# Shaping a minibinder against a bacterial response regulator

The target is a two-component system response regulator from a Deltaproteobacteria bacterium, possibly just one domain of it.

Target sequence: MKRNILVVDDEKTFQFSAQIALRRAGYRTEAAGDGEEALGKILDSDARDDPFDLLVLDIRMPRMSGVELIDELIRRGKFIPTIVISSFLDRGLIRELESKGCSTILEKPFPPQELVGTIEDTLSKLATSTAQED

Starting minibinder, 86 residues: ERKRLYERLKIVRDMLKAGADPEVLLKYLRYFAEYVKDFDVSEEARELAEFFLKDFGKNPSSDSLYWHIEVFYQILEEEEEEEEEQ

In silico complex, binder last:
Amino acid sequence: MKRNILVVDDEKTFQFSAQIALRRAGYRTEAAGDGEEALGKILDSDARDDPFDLLVLDIRMPRMSGVELIDELIRRGKFIPTIVISSFLDRGLIRELESKGCSTILEKPFPPQELVGTIEDTLSKLATSTAQED
Amino acid sequence: ERKRLYERLKIVRDMLKAGADPEVLLKYLRYFAEYVKDFDVSEEARELAEFFLKDFGKNPSSDSLYWHIEVFYQILEEEEEEEEEQ
Repeated sequence: MKRNILVVDDEKTFQFSAQIALRRAGYRTEAAGDGEEALGKILDSDARDDPFDLLVLDIRMPRMSGVELIDELIRRGKFIPTIVISSFLDRGLIRELESKGCSTILEKPFPPQELVGTIEDTLSKLATSTAQED
Repeated sequence: ERKRLYERLKIVRDMLKAGADPEVLLKYLRYFAEYVKDFDVSEEARELAEFFLKDFGKNPSSDSLYWHIEVFYQILEEEEEEEEEQ
């Protein structure tokens, strides 16, 4: 079964190109333009018993911010591996995200290969975390 | 020849890196999208090129344009390799 990735970004240009890149890498994808839409899709996917395996989340969105989405998911007890992307990072934001369990952060600009590689690494570590013997 | 697509896309990429006016950059991307129609490219490559002809709901940021251009580069390179292996 192909892993399902939700891309959350208010820019249609990035949504479209990211979905293409991820589909070519073998993932299923959906997109959302803000945190409220993303939450709705996450809840719907859970209700279908087809949850998202990973979020790609742009933290800077005009309405429901990426941090607010992360907070809401935590409040609902939903734990989805998340890669945060941002054009503007500072140490305060990084520490805040880390305190919420989001330690995988990519600063724009970065090439598509870096996102795909980071997703593969993240999902591979989760899949092989139980491969430890003894 | 798809190498010509790659070369034209590199021009647009270089303009973006030099800080070109977004309106100028989008004009060149629209010309590029029309040029792509003369080539036999995958549906995905065609959709990426045609995005700029159909969907201008927001002014894309330079970071988003960079990403779009880089994905298109990647698709062209992968499809070129597939053809040569034939």

The target's site combines a helical face, running from Lys12 to Arg24, with the stretch from Lys108 to Leu115. The binder meets it mainly through helices 3 and 4. All complexes here are computed models, and all outcomes are predictions rather than measurements.

## Round 1

Swap in W67F/H68I and the predicted binding is far stronger, making this the baseline, the design we build on. Phe67 keeps tryptophan's place among the target's Phe14, Ala18, Phe110, Pro112 and Leu115, losing a backbone hydrogen bond but reaching Pro111. Ile68, like histidine, lies against the target's Thr13 and Ser17. A less polar core may fit better, though neither mutation can be credited alone.

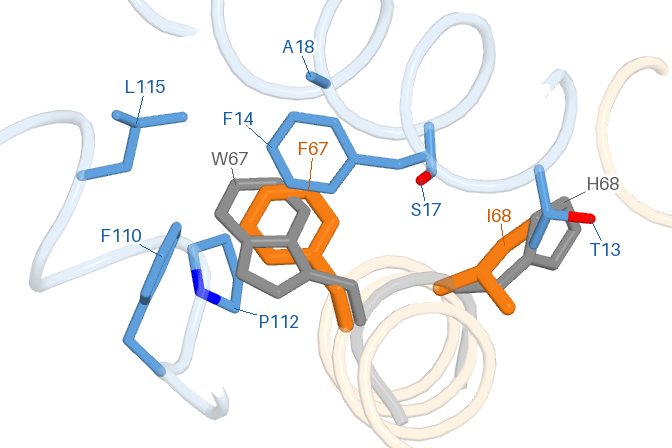
W67F/H68I near the target's Phe14, Ser17 and Phe110, with old side chains gray, new ones orange and target residues blue. In every panel, a dashed line is a polar contact in that particular model; the text counts only contacts that most of the models share.

## Round 2

In the S64H/F67T variant, predicted recognition is poorer than in the baseline. His64 hydrogen-bonds to the target's Asp9, Glu11 and Lys108, but Thr67 abandons most of the hydrophobic pocket. The new polar bonds apparently cannot compensate.

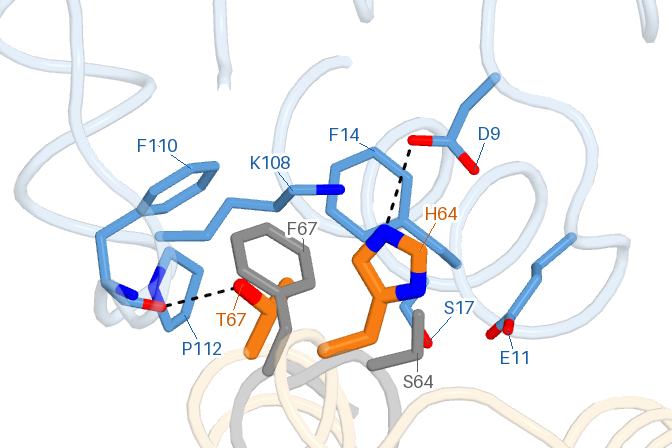
S64H/F67T beside the target's Asp9, Glu11, Phe14 and Phe110.

## Round 3

E44D/S64A is predicted to bind more tightly and becomes the baseline. On helix 3, Asp44 forms salt bridges to the target's Arg23 and Arg24, and the binder's Glu79 also pairs with that Arg24. Ala64 gives up a hydrogen bond to the target's Glu11 but stays against Thr13. Better charge pairing is a plausible explanation.

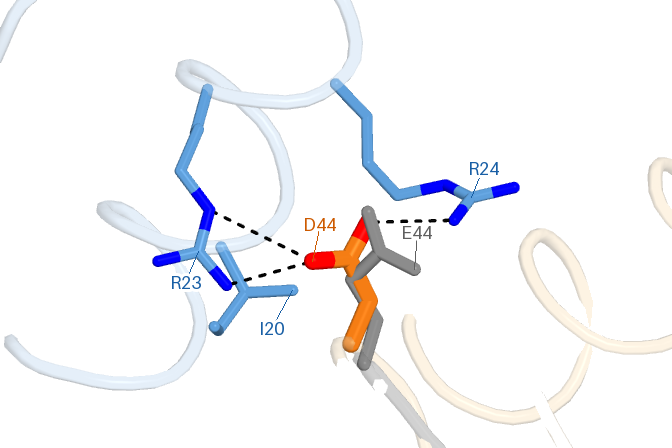
E44D with the target's Ile20, Arg23 and Arg24.

## Round 4

The modelled grip of R30V/E47R neither tightens nor loosens, so the baseline stays. Position 30, on helix 2, makes no lasting target contact. Arg47 puts a like charge beside the target's Arg23, which loses its bridges to binder positions 44 and 47, suggesting these are dispensable.

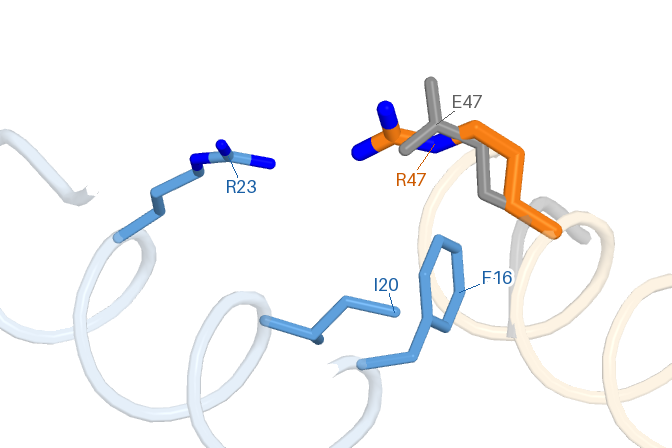
E47R near the target's Phe16, Ile20 and Arg23.

## Round 5

Once F67R/I75V is made, the predicted interaction is severely undermined. No reliable bound arrangement emerges, so there are no contacts to read. Burying arginine's charge in the nonpolar pocket that held Phe67 would probably be costly.

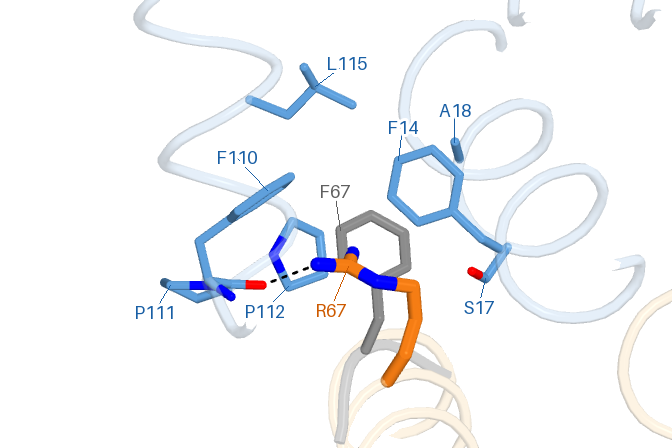
F67R with the target's Phe14, Phe110 and Leu115.

## Round 6

Swap in F67L/I75E and we expect a much weaker binder. Leu67 no longer reaches the target's Phe110, Pro111 or Leu115, suggesting an underfilled pocket. Glu75 gains a salt bridge to the target's Arg24, but the binder's Asp44 loses its own.

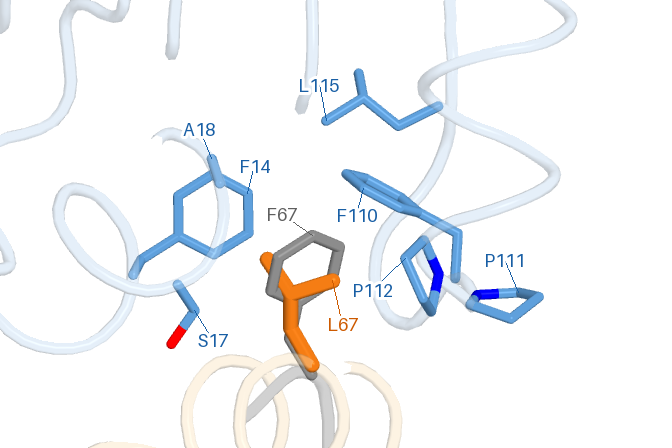
F67L among the target's Phe14, Ala18, Phe110 and Pro112.

## Round 7

In the L48N/F67I variant, computed recognition is far poorer. The binder cannot be placed with confidence, so any explanation is tentative. The pair removes the pocket's aromatic ring and puts a polar group where Leu48 met the target's Phe16.

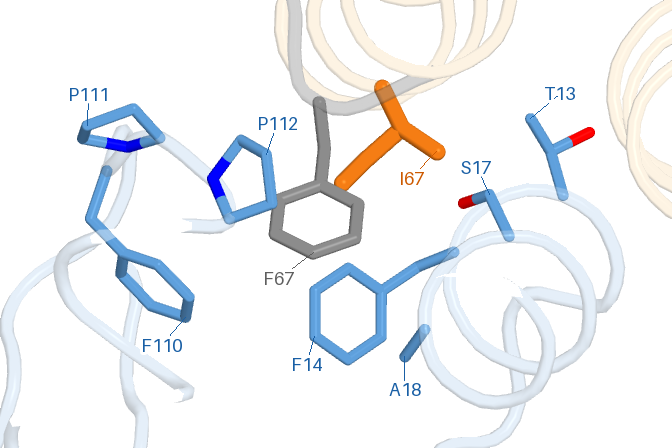
F67I, laid onto the earlier design's pose, near the target's Phe14 and Phe110.

## Round 8

R30V/D63F is predicted to bind on par with the baseline and is not kept. Phe63 trades a hydrogen bond to the target's Ser87 for packing against Phe14 and Phe110, perhaps an even exchange. Val30 stays out of the interface.

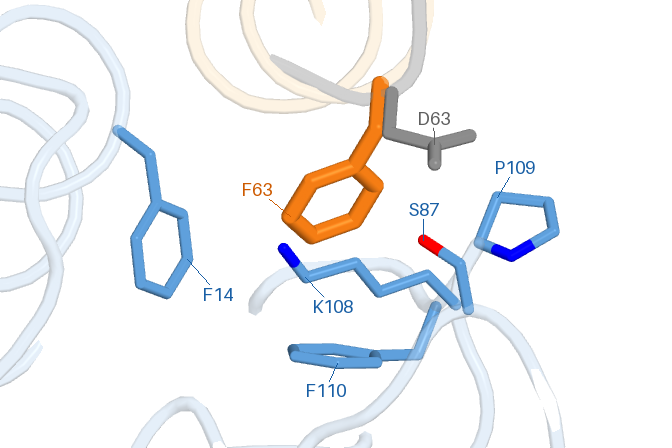
D63F beside the target's Phe14, Ser87 and Lys108.

## Round 9

The computed grip of D44E/P60I is about unchanged, and the baseline stands. Glu44 keeps the bridge to the target's Arg24 but not Arg23, again suggesting that the latter matters little. In the binder's loop, Ile60 rests on the target's Thr13 as proline did.

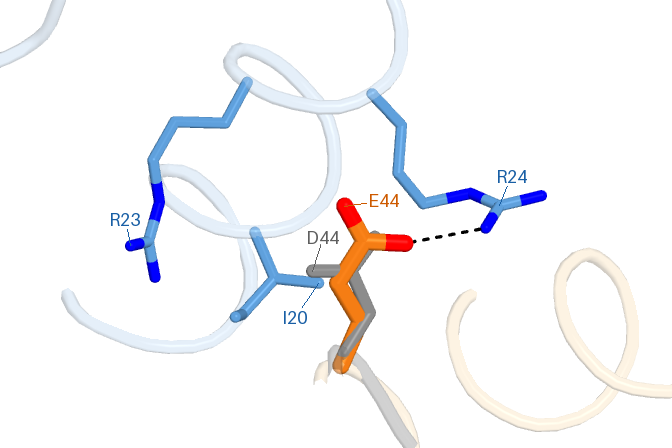
D44E with the target's Ile20, Arg23 and Arg24.

## Round 10

Once E78Y/E79Y is made, the modelled interaction weakens. Both glutamates, late in helix 4, paired with the target's Arg24, whereas neither tyrosine holds a contact. Negative charge here seems useful.

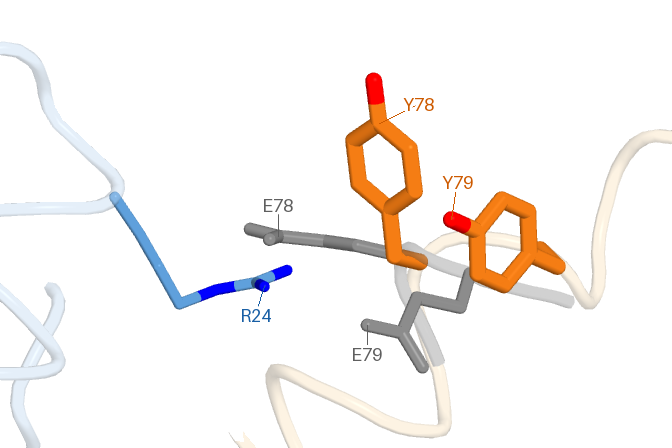
E78Y/E79Y and the target's Arg24.

## Round 11

Swap in D55E/I75V and the binder is predicted to end up weaker. Glu55, in a loop, only grazes the target's Lys12, while Val75 still touches the target's Arg24 as isoleucine did. The contacts do not explain the loss.

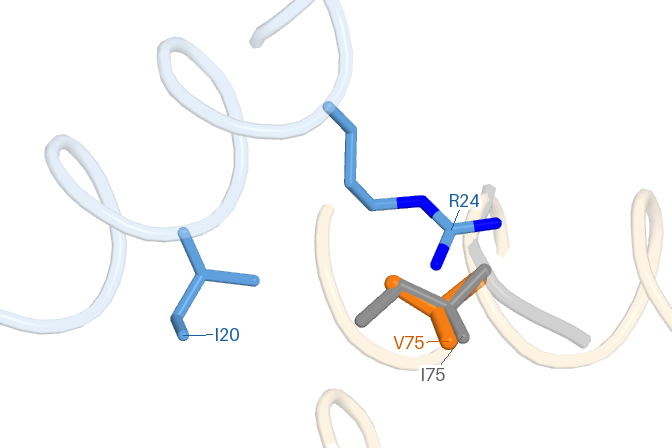
I75V beside the target's Ile20 and Arg24.

## Round 12

In the E70G/I75Y variant, predicted recognition is much poorer. Gly70 nearly lets go of the target's Pro112 and may destabilize helix 4. Tyr75 spreads across the target's Ile20 and Arg24, and the binder's Asp44 loses both, possibly crowded out by the ring.

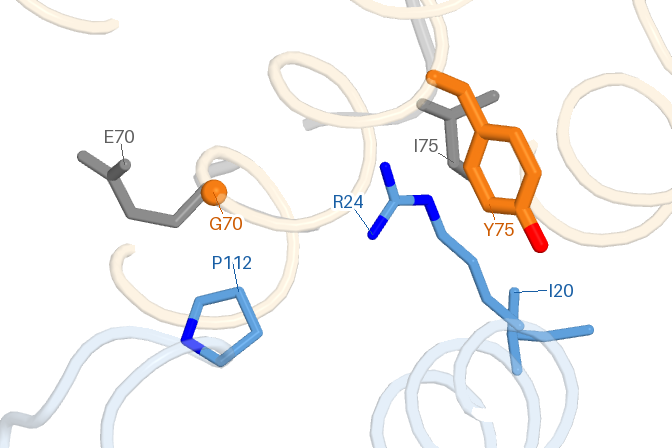
E70G/I75Y with the target's Ile20, Arg24 and Pro112.

## Round 13

A64Y/F67M is expected to bind far more loosely than the baseline. Tyr64 hydrogen-bonds to the target's Glu11, but the binder's Pro60 and Ser61 lose their hold. Met67 misses the target's Ala18, Pro111 and Leu115. Too much bulk at 64 and a poorer fit at 67 may both contribute.

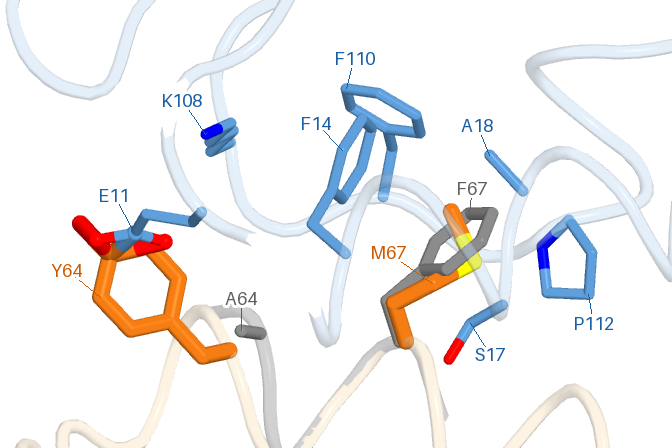
A64Y/F67M near the target's Glu11, Phe14 and Phe110.

## Round 14

The predicted grip of L48S/I68Q loosens. Ser48 leaves the target's Phe16 and Ser17 and merely brushes Ile20, while Gln68 retains only the target's Thr13. This helical face seems to prefer nonpolar cover, even over its serine.

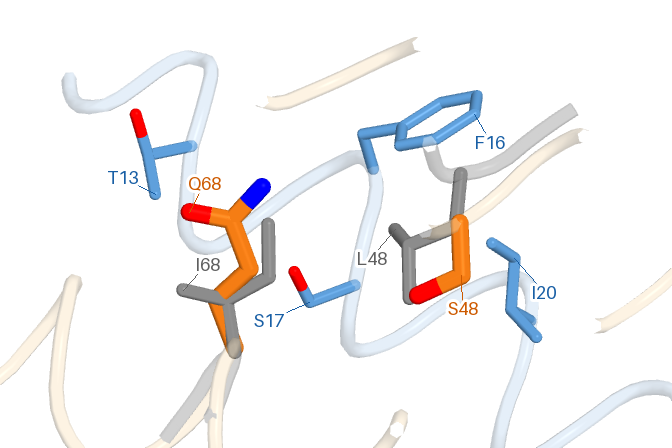
L48S/I68Q with the target's Thr13, Phe16, Ser17 and Ile20.

## Round 15

Once D44Y/L48Q is made, the computed interaction is badly undermined. Tyr44 keeps its packing but cannot form salt bridges with the target's arginines, and Gln48 shifts from the target's Phe16 and Ser17 to Ile20. The lost charge pairing and hydrophobic cover probably add up.

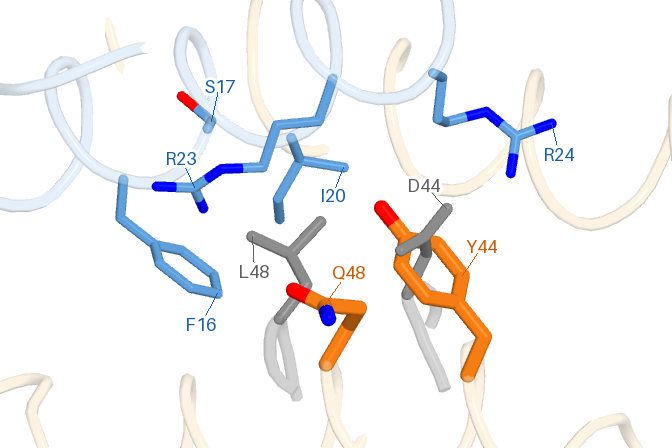
D44Y/L48Q near the target's Phe16, Ile20, Arg23 and Arg24.

## Round 16

Swap in E47W/F67V and the modelled binding is far weaker. Trp47 stays on the target's Phe16 but drops the Arg23 bridge, a loss tolerated earlier. That points toward Val67, which touches only the target's Phe14.

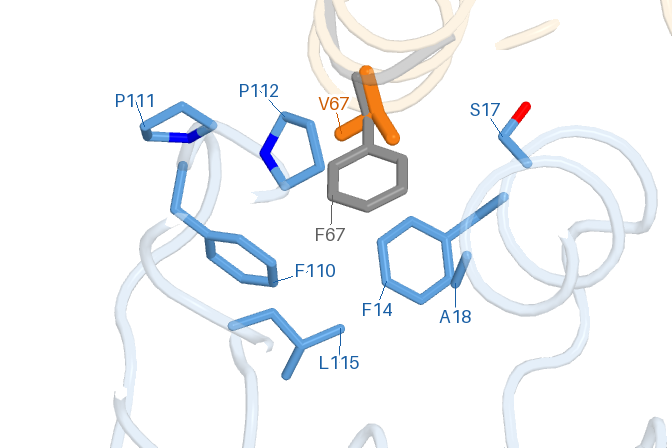
F67V among the target's Phe14, Phe110 and Leu115.

## Round 17

In the S61H/A64T variant, predicted recognition is poorer. His61 keeps the backbone hydrogen bond to the target's Glu11 but loses serine's side-chain bond. Thr64 adds contacts with the target's Glu11 and Phe14, yet the binder's Pro60 leaves the target's Thr13. Larger residues may unsettle this corner.

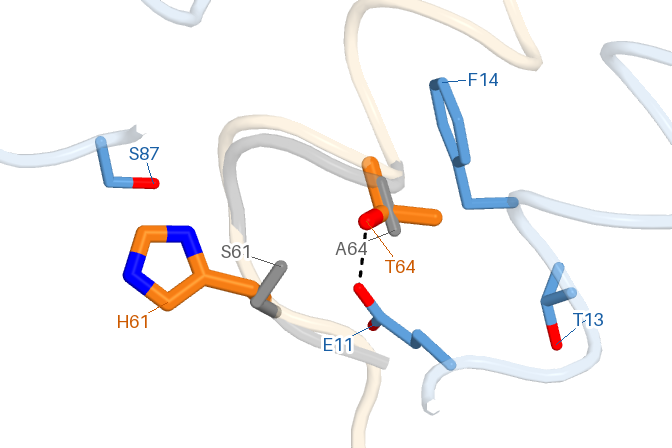
S61H/A64T beside the target's Glu11, Thr13 and Phe14.

## Round 18

The modelled grip of F67W/I75V loosens greatly. Trp67 packs broadly and regains its hydrogen bond to the target's Phe110 backbone, and Val75 still meets the target's Arg24, so contacts alone explain little. The loss was smaller when I75V accompanied D55E, hinting that tryptophan fits less well than phenylalanine.

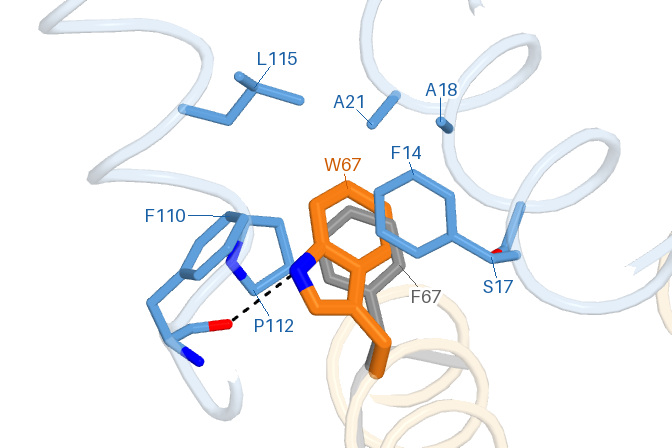
F67W among the target's Phe14, Ala21, Phe110 and Leu115.

## What this target wants

The best design is the round 3 baseline, carrying E44D/S64A/W67F/H68I. It is predicted to bind far better than the start, with moderate confidence in the modelled interface.

Final sequence: ERKRLYERLKIVRDMLKAGADPEVLLKYLRYFAEYVKDFDVSEDARELAEFFLKDFGKNPSSDALYFIIEVFYQILEEEEEEEEEQ

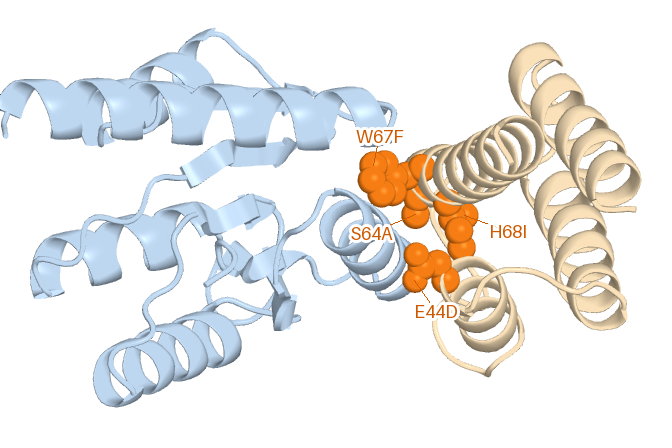
The final complex, with the target pale blue, the binder pale orange and side chains that differ from the start as orange spheres.

The predictions favor phenylalanine at binder position 67, filling the pocket between the target's Phe14 and Phe110. Every variant replacing it fares worse, although each carries a second mutation, so preferences at single positions remain inferences. Around it, the models favor aliphatic side chains at 48, 68 and 75, small residues at 61 and 64, and acidic ones at 44, 78 and 79 facing the target's Arg24.

Binder positions 30, 47, 60 and 63 appear tolerant of some change. The predictions argue against polar replacements in the hydrophobic core, bulk at 64, and glycine at 70 combined with a large ring at 75. Extra hydrogen bonds do not appear to make up for a poorly filled pocket.